Mutations in a nanobody against a Vibrio DUF4174 domain

This site on a DUF4174 domain-containing protein from Vibrio posed a problem of mixed chemistry: aromatic and aliphatic side chains lay right beside acidic and basic ones. A binder had to cover the nonpolar surface without stranding the charges. All structures and binding outcomes here came from computation, and none was measured.

Target: MKHIILFLLISVFTLPSWADNLLLFINSDDQLQQQQVNVFNHLLFEEKIRGYETVYIIDLAQEQRPFRGEAEYIHDDQGFYSAKYLPTQTPQVMVVGRQGVRQSYRLTDFLGHYLPPSAKEFP

Starting nanobody: QVQLVESGGGLVQAGGSLRLSCAASGSISSIHSMGWYRQAPGKQRELVAAISSKGRLRYADSVKGRFTLSRDNAKNTVYLQMNSLKPEDTAVYYCNVEVYRDYWGQGTQVTVSS

Modelled complex:
């Protein structure tokens, strides 16, 4: 039954905890990802995304770019964070607790928990 | 439907001051940020200063200590006090209101002569 499956998908969103870090893996060589990160940064600035110990943006792009936002920016030029957390795509959000990765999302799915239906026309 | 009325731009000597204001009206949700961006000819539009609905402030590094953004929530108005102006500050300044999408003013020219 499609209704039951949809219900179960909604129930798996992990609520923020100040004991968890939030990691956003991006490739800023991609202009669409730059725009998607801007939505994420706005939600941080407005404190809609809150309740984490630290929020990191980990950029897998070849060149380091100027970053303006609330998150701690890391240019992963040596692949250390990629090798540690093994993101499967970009942009990807991971909730990381003391025992490791607790949950992973596509950025658009993560943002969907914070955006009203009328704002779903973001890039 | 958000309307933005900008004022306060103009020509000023280096070291001088200007004060920009932007009044927002229309259908504005309770969660919005306001601020200023600028665009010099041939350059990308860049953030100058922003203030969240709860009063958090963000400034571009190039303007910290010289520019001050303030907000009057009762009037949905932001003010950008620009002190110690430099020729590098010459640009069109755009008021911005962000809810879940951006609303922009028409822009106001700021020209700083040496």
């Amino acid at each position: 039954m499609k209704h039951i499956i949809l219900f179960l998908l909604i129930s798996v969103f992990t609520l923020p905890s100040w004991a968890d870090n939030l990691l956003l893996f991006i490739n800023s060589d991609d202009q669409l990802q730059q725009q998607q990160v801007n939505v994420f940064n706005h939600l941080l600035f407005e404190e809609k995304i809150r309740g984490y110990e630290t929020v990191y943006i980990i950029d897998l792009a070849q060149e380091q770019r100027p970053f303006r936002g609330e998150a701690e920016y890391i240019h992963d030029d040596q692949g250390f964070y990629s090798a540690k957390y093994l993101p499967t795509q970009t942009p990807q959000v991971m909730v990381v607790g003391r025992q490791g990765v607790r949950q992973s999302y596509r950025l658009t799915d993560f943002l969907g928990h914070y955006l009203p239906p009328s704002a779903k026309e973001f890039p | 439907q958000v309307q933005l009325v900008e004022s306060g731009g103009g020509l000023v000597q280096a070291g001088g001051s200007l004060r920009l204001s932007c009044a927002a009206s229309g259908s504005i949700s309770s969660i919005h940020s306001m601020g200023w961006y600028r665009q010099a000819p041939g350059k990308q539009r860049e953030l100058v200063a922003a203030i969240s609905s709860k009063g958090r402030l963000r400034y571009a590094d190039s303007v910290k200590g010289r520019f001050t953004l303030s907000r009057d929530n009762a009037k949905n108005t932001v003010y950008l006090q620009m002190n110690s102006l430099k020729p590098e500050d010459t640009a069109v300044y755009y008021c911005n209101v962000e809810v879940y999408r951006d609303y922009w003013g028409q822009g106001t020219q700021v020209t700083v002569s040496s």

Residues are numbered sequentially along each chain, not by an antibody scheme. Mutations were always in the binder, and each variant was compared with the template, the best design up to that point.

K54E+R58H changed two CDR2 residues: Lys54 grazed target Glu47, while Arg58 lay against target Phe45 and Gly69 and formed a salt bridge with Glu70. The pair was a predicted setback. No reliable pose emerged, perhaps because two positive charges were removed near target acids.

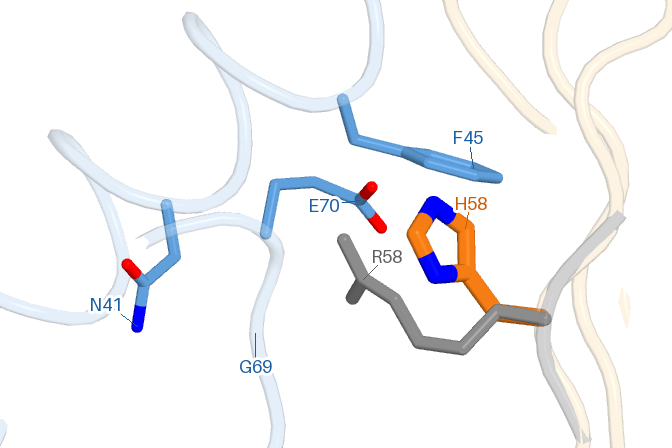
R58H overlaid on the template's pose near target Phe45, Gly69 and Glu70, with the old side chain gray, the new one orange and target residues blue. Here and below, any dashes link polar atoms that lie close in one sampled model; some don't hold up in repeat predictions, and the text doesn't count them.

S33E+E98N replaced CDR1 Ser33, which touched target Phe45 and made a backbone hydrogen bond to Glu46, and CDR3 Glu98, which rested on target His42. Modelled binding weakened. The variant could not be placed with confidence; an acid beside target Glu46 was a possible cause.

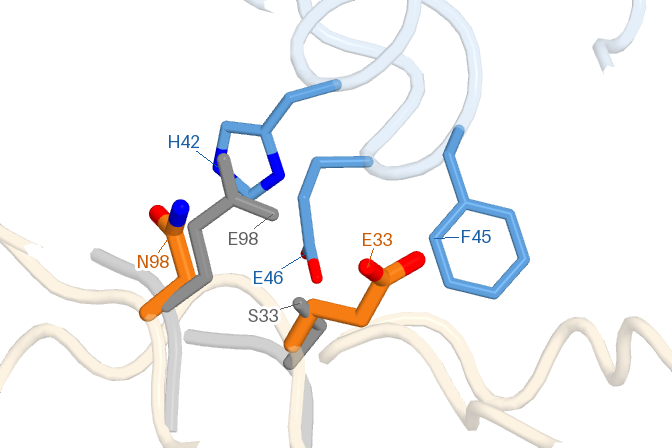
S33E+E98N overlaid on the template's pose near target His42, Phe45 and Glu46.

S52T+Y100N altered CDR2 Ser52, against target Phe45, and CDR3 Tyr100, against target Leu115, Pro116 and Ala119. The complex was predicted to be looser than the template's. Its geometry was uncertain, and either crowding by threonine or loss of the ring could have been responsible.

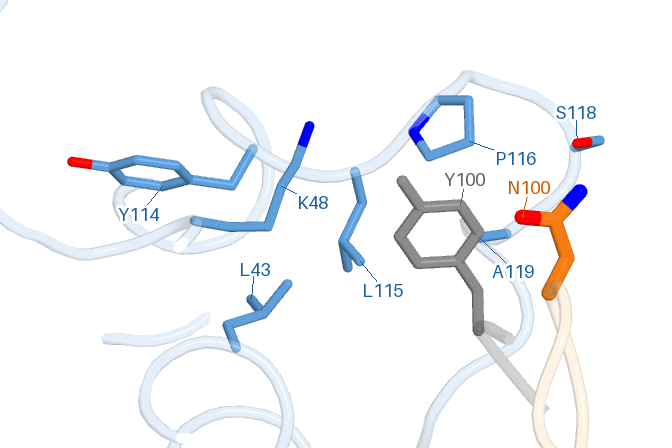
Y100N overlaid on the template's pose near target Leu115, Pro116 and Ala119.

R56N removed a CDR2 arginine that contacted target Phe45 and Glu47 and paired with Glu70. Set against the template, its computed binding was inferior. No convincing pose remained, probably because short, neutral asparagine could not supply the reach or charge these acids favored.

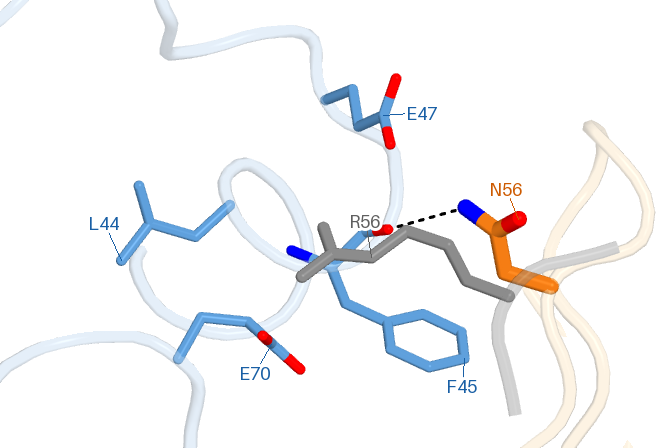
R56N near target Phe45, Glu47 and Glu70.

I31E replaced a CDR1 isoleucine lying against target Glu46 and Lys48. It raised predicted affinity. Glu31 formed a salt bridge with target Lys48, apparently a better match for a charged neighbor than a hydrocarbon had been. This variant became the template.

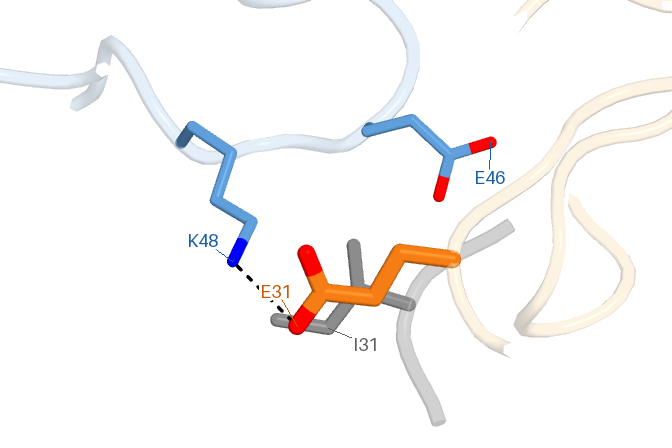
I31E near target Glu46 and Lys48.

R56K+V99A changed Arg56, then touching target Phe45 and paired with Glu70, and CDR3 Val99, whose backbone hydrogen-bonded to target His42. The pair was a predicted improvement, and both were carried forward. Lys56 stayed on Phe45 and bridged both Glu47 and Glu70, while Ala99 only brushed His42 and binder Arg58 lost its Glu70 salt bridge. One cation serving two acids may have helped, but neither mutation was tested alone.

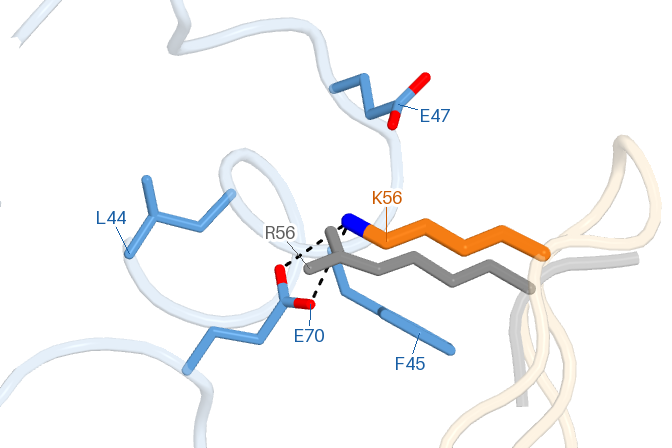
R56K near target Phe45, Glu47 and Glu70.

E31R+Y100H replaced Glu31, which paired with target Lys48 and made a backbone hydrogen bond to His42, and Tyr100, now against target His42, Leu43, Leu115 and Ala119. Computed binding strength shrank sharply. No dependable pose was found; charge repulsion from Lys48 and a smaller, more polar ring were both plausible causes.

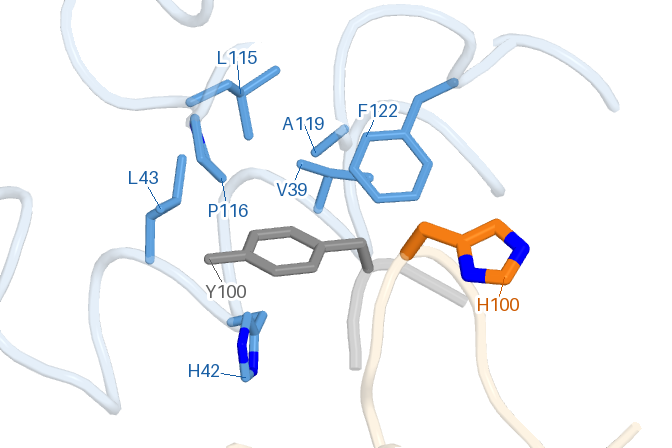
Y100H overlaid on the template's pose near target His42, Leu43, Leu115 and Ala119.

E31D+S33L shortened the acid paired with target Lys48 and enlarged the serine against target Phe45. The modelled complex was far looser. Its arrangement was unresolved, but aspartate may have fallen short of the lysine, or leucine may have lacked room.

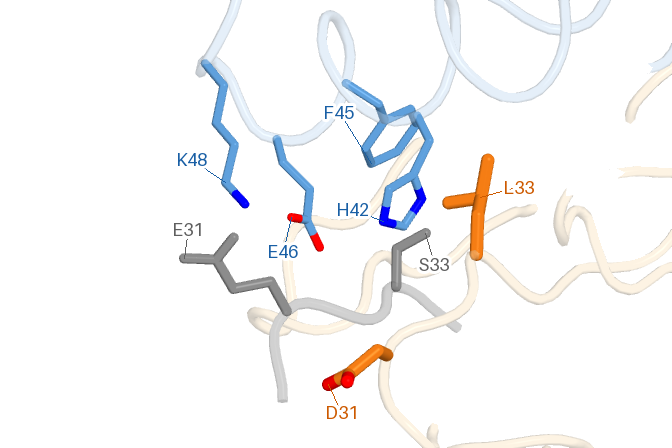
E31D+S33L near target His42, Phe45, Glu46 and Lys48.

R58E reversed the charge of a residue touching target Phe45 and Glu70 and hydrogen-bonding to the Gly69 backbone. Predicted binding was indistinguishable from that of the template, which was kept. Glu58 retained Phe45 and paired with target Arg68, while binder Gln44 left target Pro66. With both charges nearby, this position seemed able to trade partners.

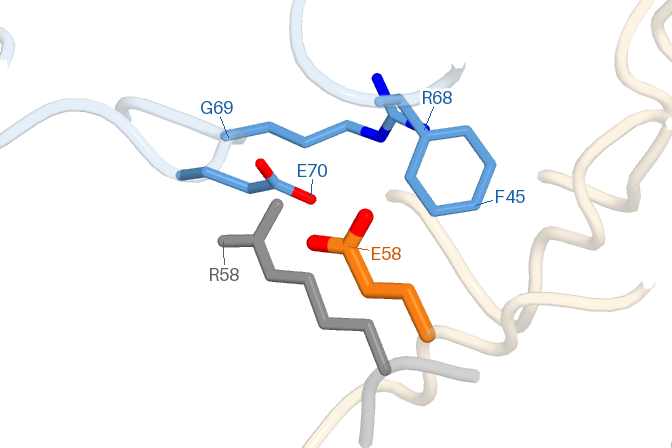
R58E near target Phe45, Arg68, Gly69 and Glu70.

A99G+Y100R changed Ala99, in slight contact with target His42, and Tyr100, on the patch around target Leu43 and Leu115. The pair lowered expected affinity. Gly99 still grazed His42, while Arg100 hydrogen-bonded to target Ser118 and kept only Ala119 of the tyrosine's partners. The polar bond probably did not repay the lost packing, though glycine may also have loosened the loop.

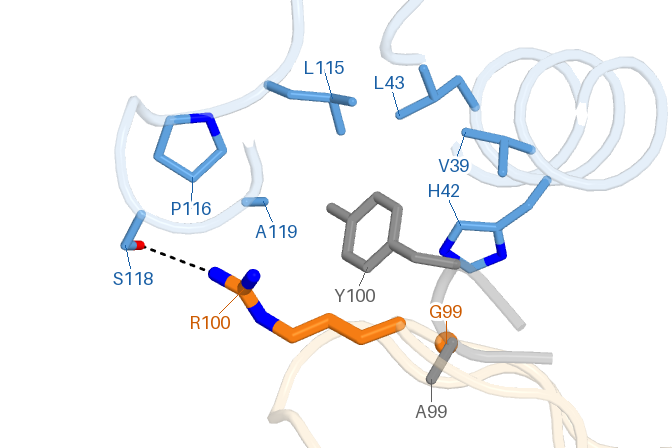
A99G+Y100R near target His42, Leu43, Leu115, Ser118 and Ala119.

S33D put an acid in place of the serine against target Phe45. It was a large predicted setback. The model gave no trustworthy pose, plausibly because a carboxylate was ill suited to a spot between that ring and target Glu46.

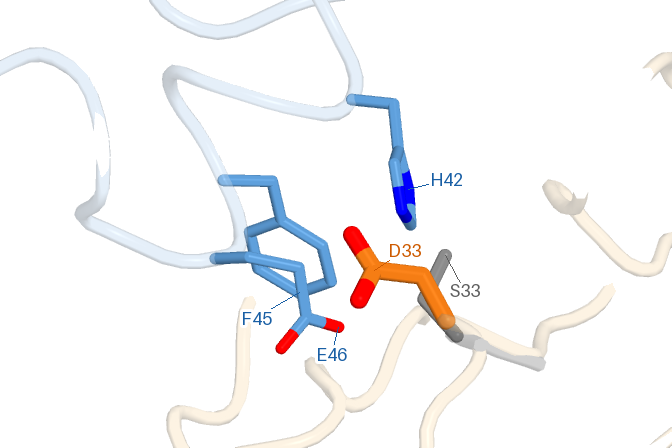
S33D overlaid on the template's pose near target His42, Phe45 and Glu46.

Y100S removed the ring that covered target His42, Leu43, Leu115 and Ala119. Modelled binding strength fell. Ser100 touched only target Phe122, and binder Ala99 gained a backbone hydrogen bond to His42. Serine was presumably too small to cover the patch.

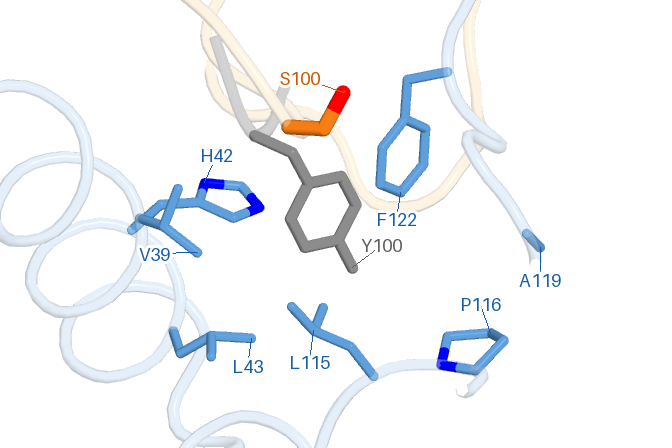
Y100S near target His42, Leu43, Leu115, Ala119 and Phe122.

E31I+R58M removed the acid paired with target Lys48 and the arginine bonded to target Gly69. The complex was predicted to be much looser. Ile31 held no lasting contact, Met58 lay on target Phe45 and Glu70, and binder His32 gained contacts with target His42 and Glu46. Undoing the earlier gain at position 31 probably contributed, but methionine's share was unknown.

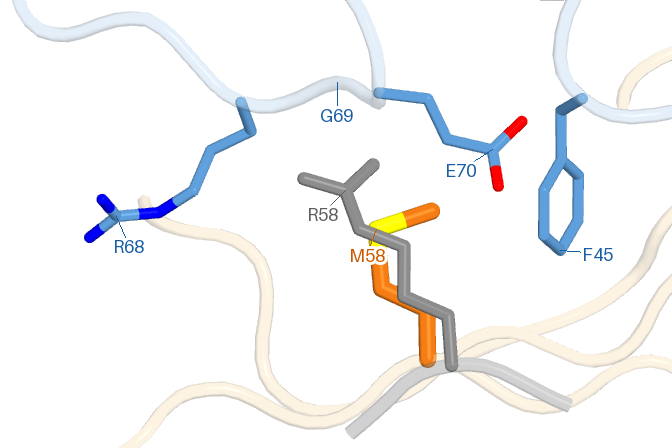
R58M near target Phe45, Gly69 and Glu70.

Y100R, this time alone, replaced the tyrosine on the target's Leu43 and Leu115 patch. Its computed binding was inferior to the template's. Arg100 kept Leu115 and paired with target Glu121, while binder Arg58 regained its Glu70 salt bridge but left Phe45. Even two new ion pairs apparently could not make up for the lost packing.

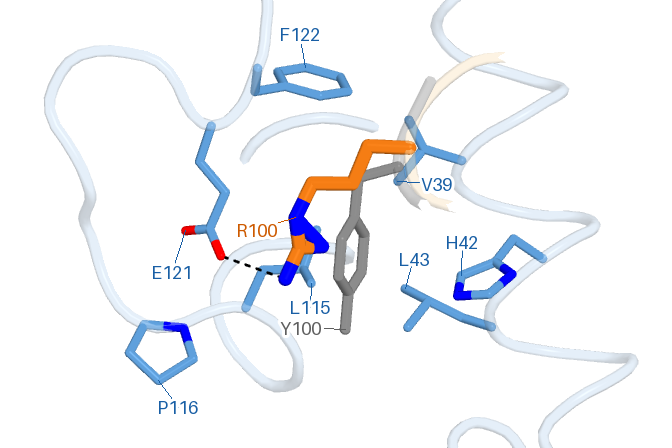
Y100R near target Leu43, Leu115 and Glu121.

S53D replaced a CDR2 serine that hydrogen-bonded to target Glu46 through both backbone and side chain. It lowered predicted affinity steeply. Only the backbone bond survived, and binder Arg58 lost its bond to target Gly69. Exchanging a hydroxyl donor for a carboxylate likely turned attraction to Glu46 into repulsion.

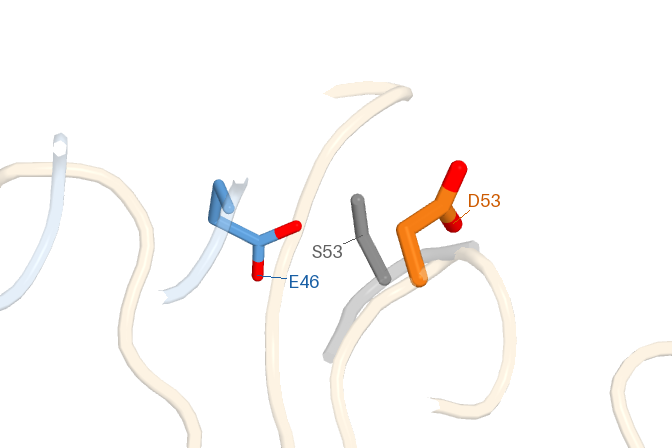
S53D beside target Glu46.

R101P+D102T changed CDR3 Arg101, against target Phe122, and Asp102, paired with target Arg68. The pair was likely a wash in the predictions and was not kept. Neither new residue held a contact, and binder Glu31 lost its bonds to target His42 and Lys48. Gains elsewhere may have compensated: binder Arg58 paired with target Glu70, Glu98 hydrogen-bonded to target His42, and Tyr100 reached target Val39.

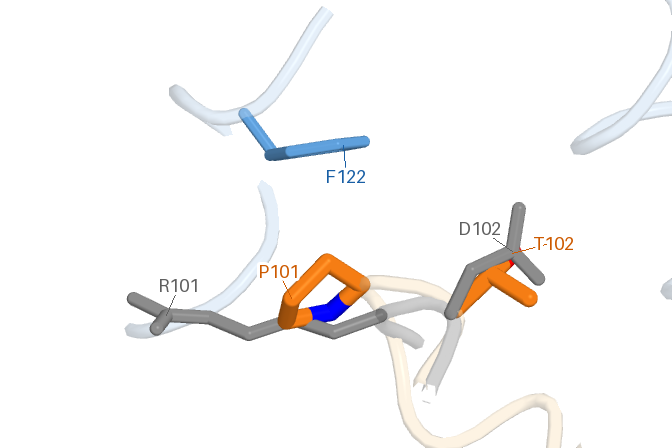
R101P+D102T near target Phe122, with the template overlaid on the new pose.

S33Q+Y100S changed the serine on target Phe45 and the tyrosine on target Leu43 and Leu115. Expected binding strength dropped greatly, and no credible pose remained. Y100S alone had cost less, suggesting that the larger glutamine added a penalty.

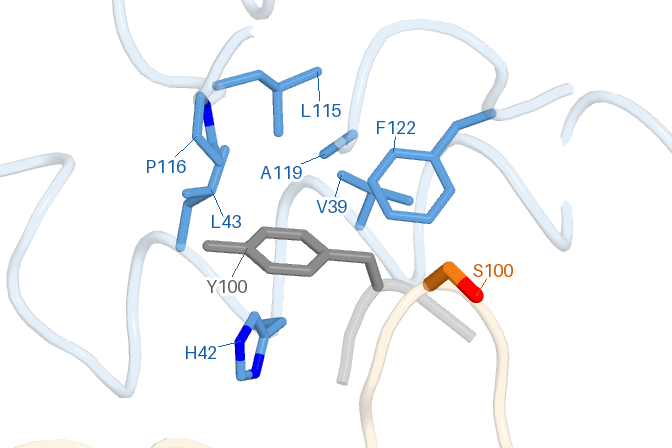
Y100S overlaid on the template's pose near target His42, Leu43, Leu115 and Ala119.

E98W replaced the CDR3 glutamate resting on target His42. The modelled complex was tighter, and the mutation was kept. Trp98 also lay on His42, while binder Glu31, Gln44 and Arg58 lost links to target His42, Pro66 and Gly69, respectively. The contacts did not explain the gain, though a broad indole may have covered the histidine better.

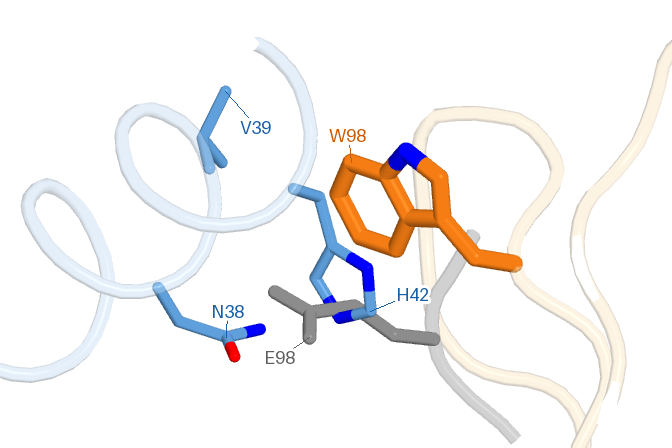
E98W near target Asn38, Val39 and His42.

The best design carried I31E+R56K+E98W+V99A. It was predicted to bind far better than the starting nanobody, with moderate confidence in its interface.

Final nanobody: QVQLVESGGGLVQAGGSLRLSCAASGSISSEHSMGWYRQAPGKQRELVAAISSKGKLRYADSVKGRFTLSRDNAKNTVYLQMNSLKPEDTAVYYCNVWAYRDYWGQGTQVTVSS

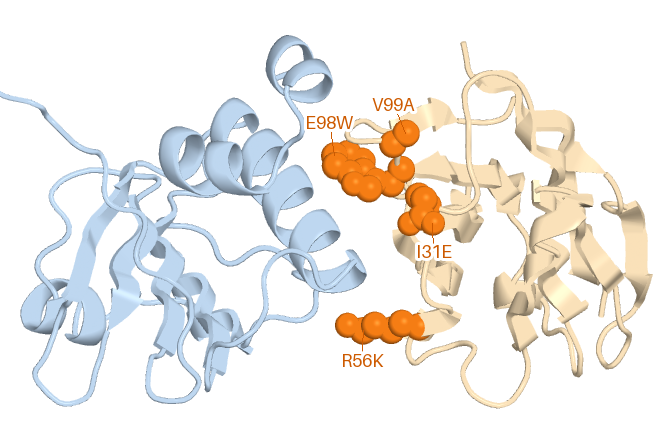
The final complex, with the target pale blue, the binder pale orange and side chains that differ from the start as orange spheres.

The predictions favored a binder that surrounded target Phe45 and Glu46 with small residues: Ser33, Ala50 and Ser52 against the ring, and Ser53 donating hydrogen bonds to the acid. They favored a long cation at binder position 56 for target Glu47 and Glu70, tryptophan at 98 over target His42, and tyrosine at 100 on target Leu115, Pro116 and Ala119. Glutamate was preferred to isoleucine at binder position 31, although its pairing with target Lys48 was not a firm feature of the final model. Binder position 58 accepted either charge while touching Phe45, and 101 and 102 tolerated a joint replacement.

The predictions argued against acids at binder positions 33 and 53, a short neutral residue at 56, and trading Tyr100 for a small or charged side chain. Bulk at 33 also looked unfavorable, though leucine and glutamine were tried only alongside other mutations.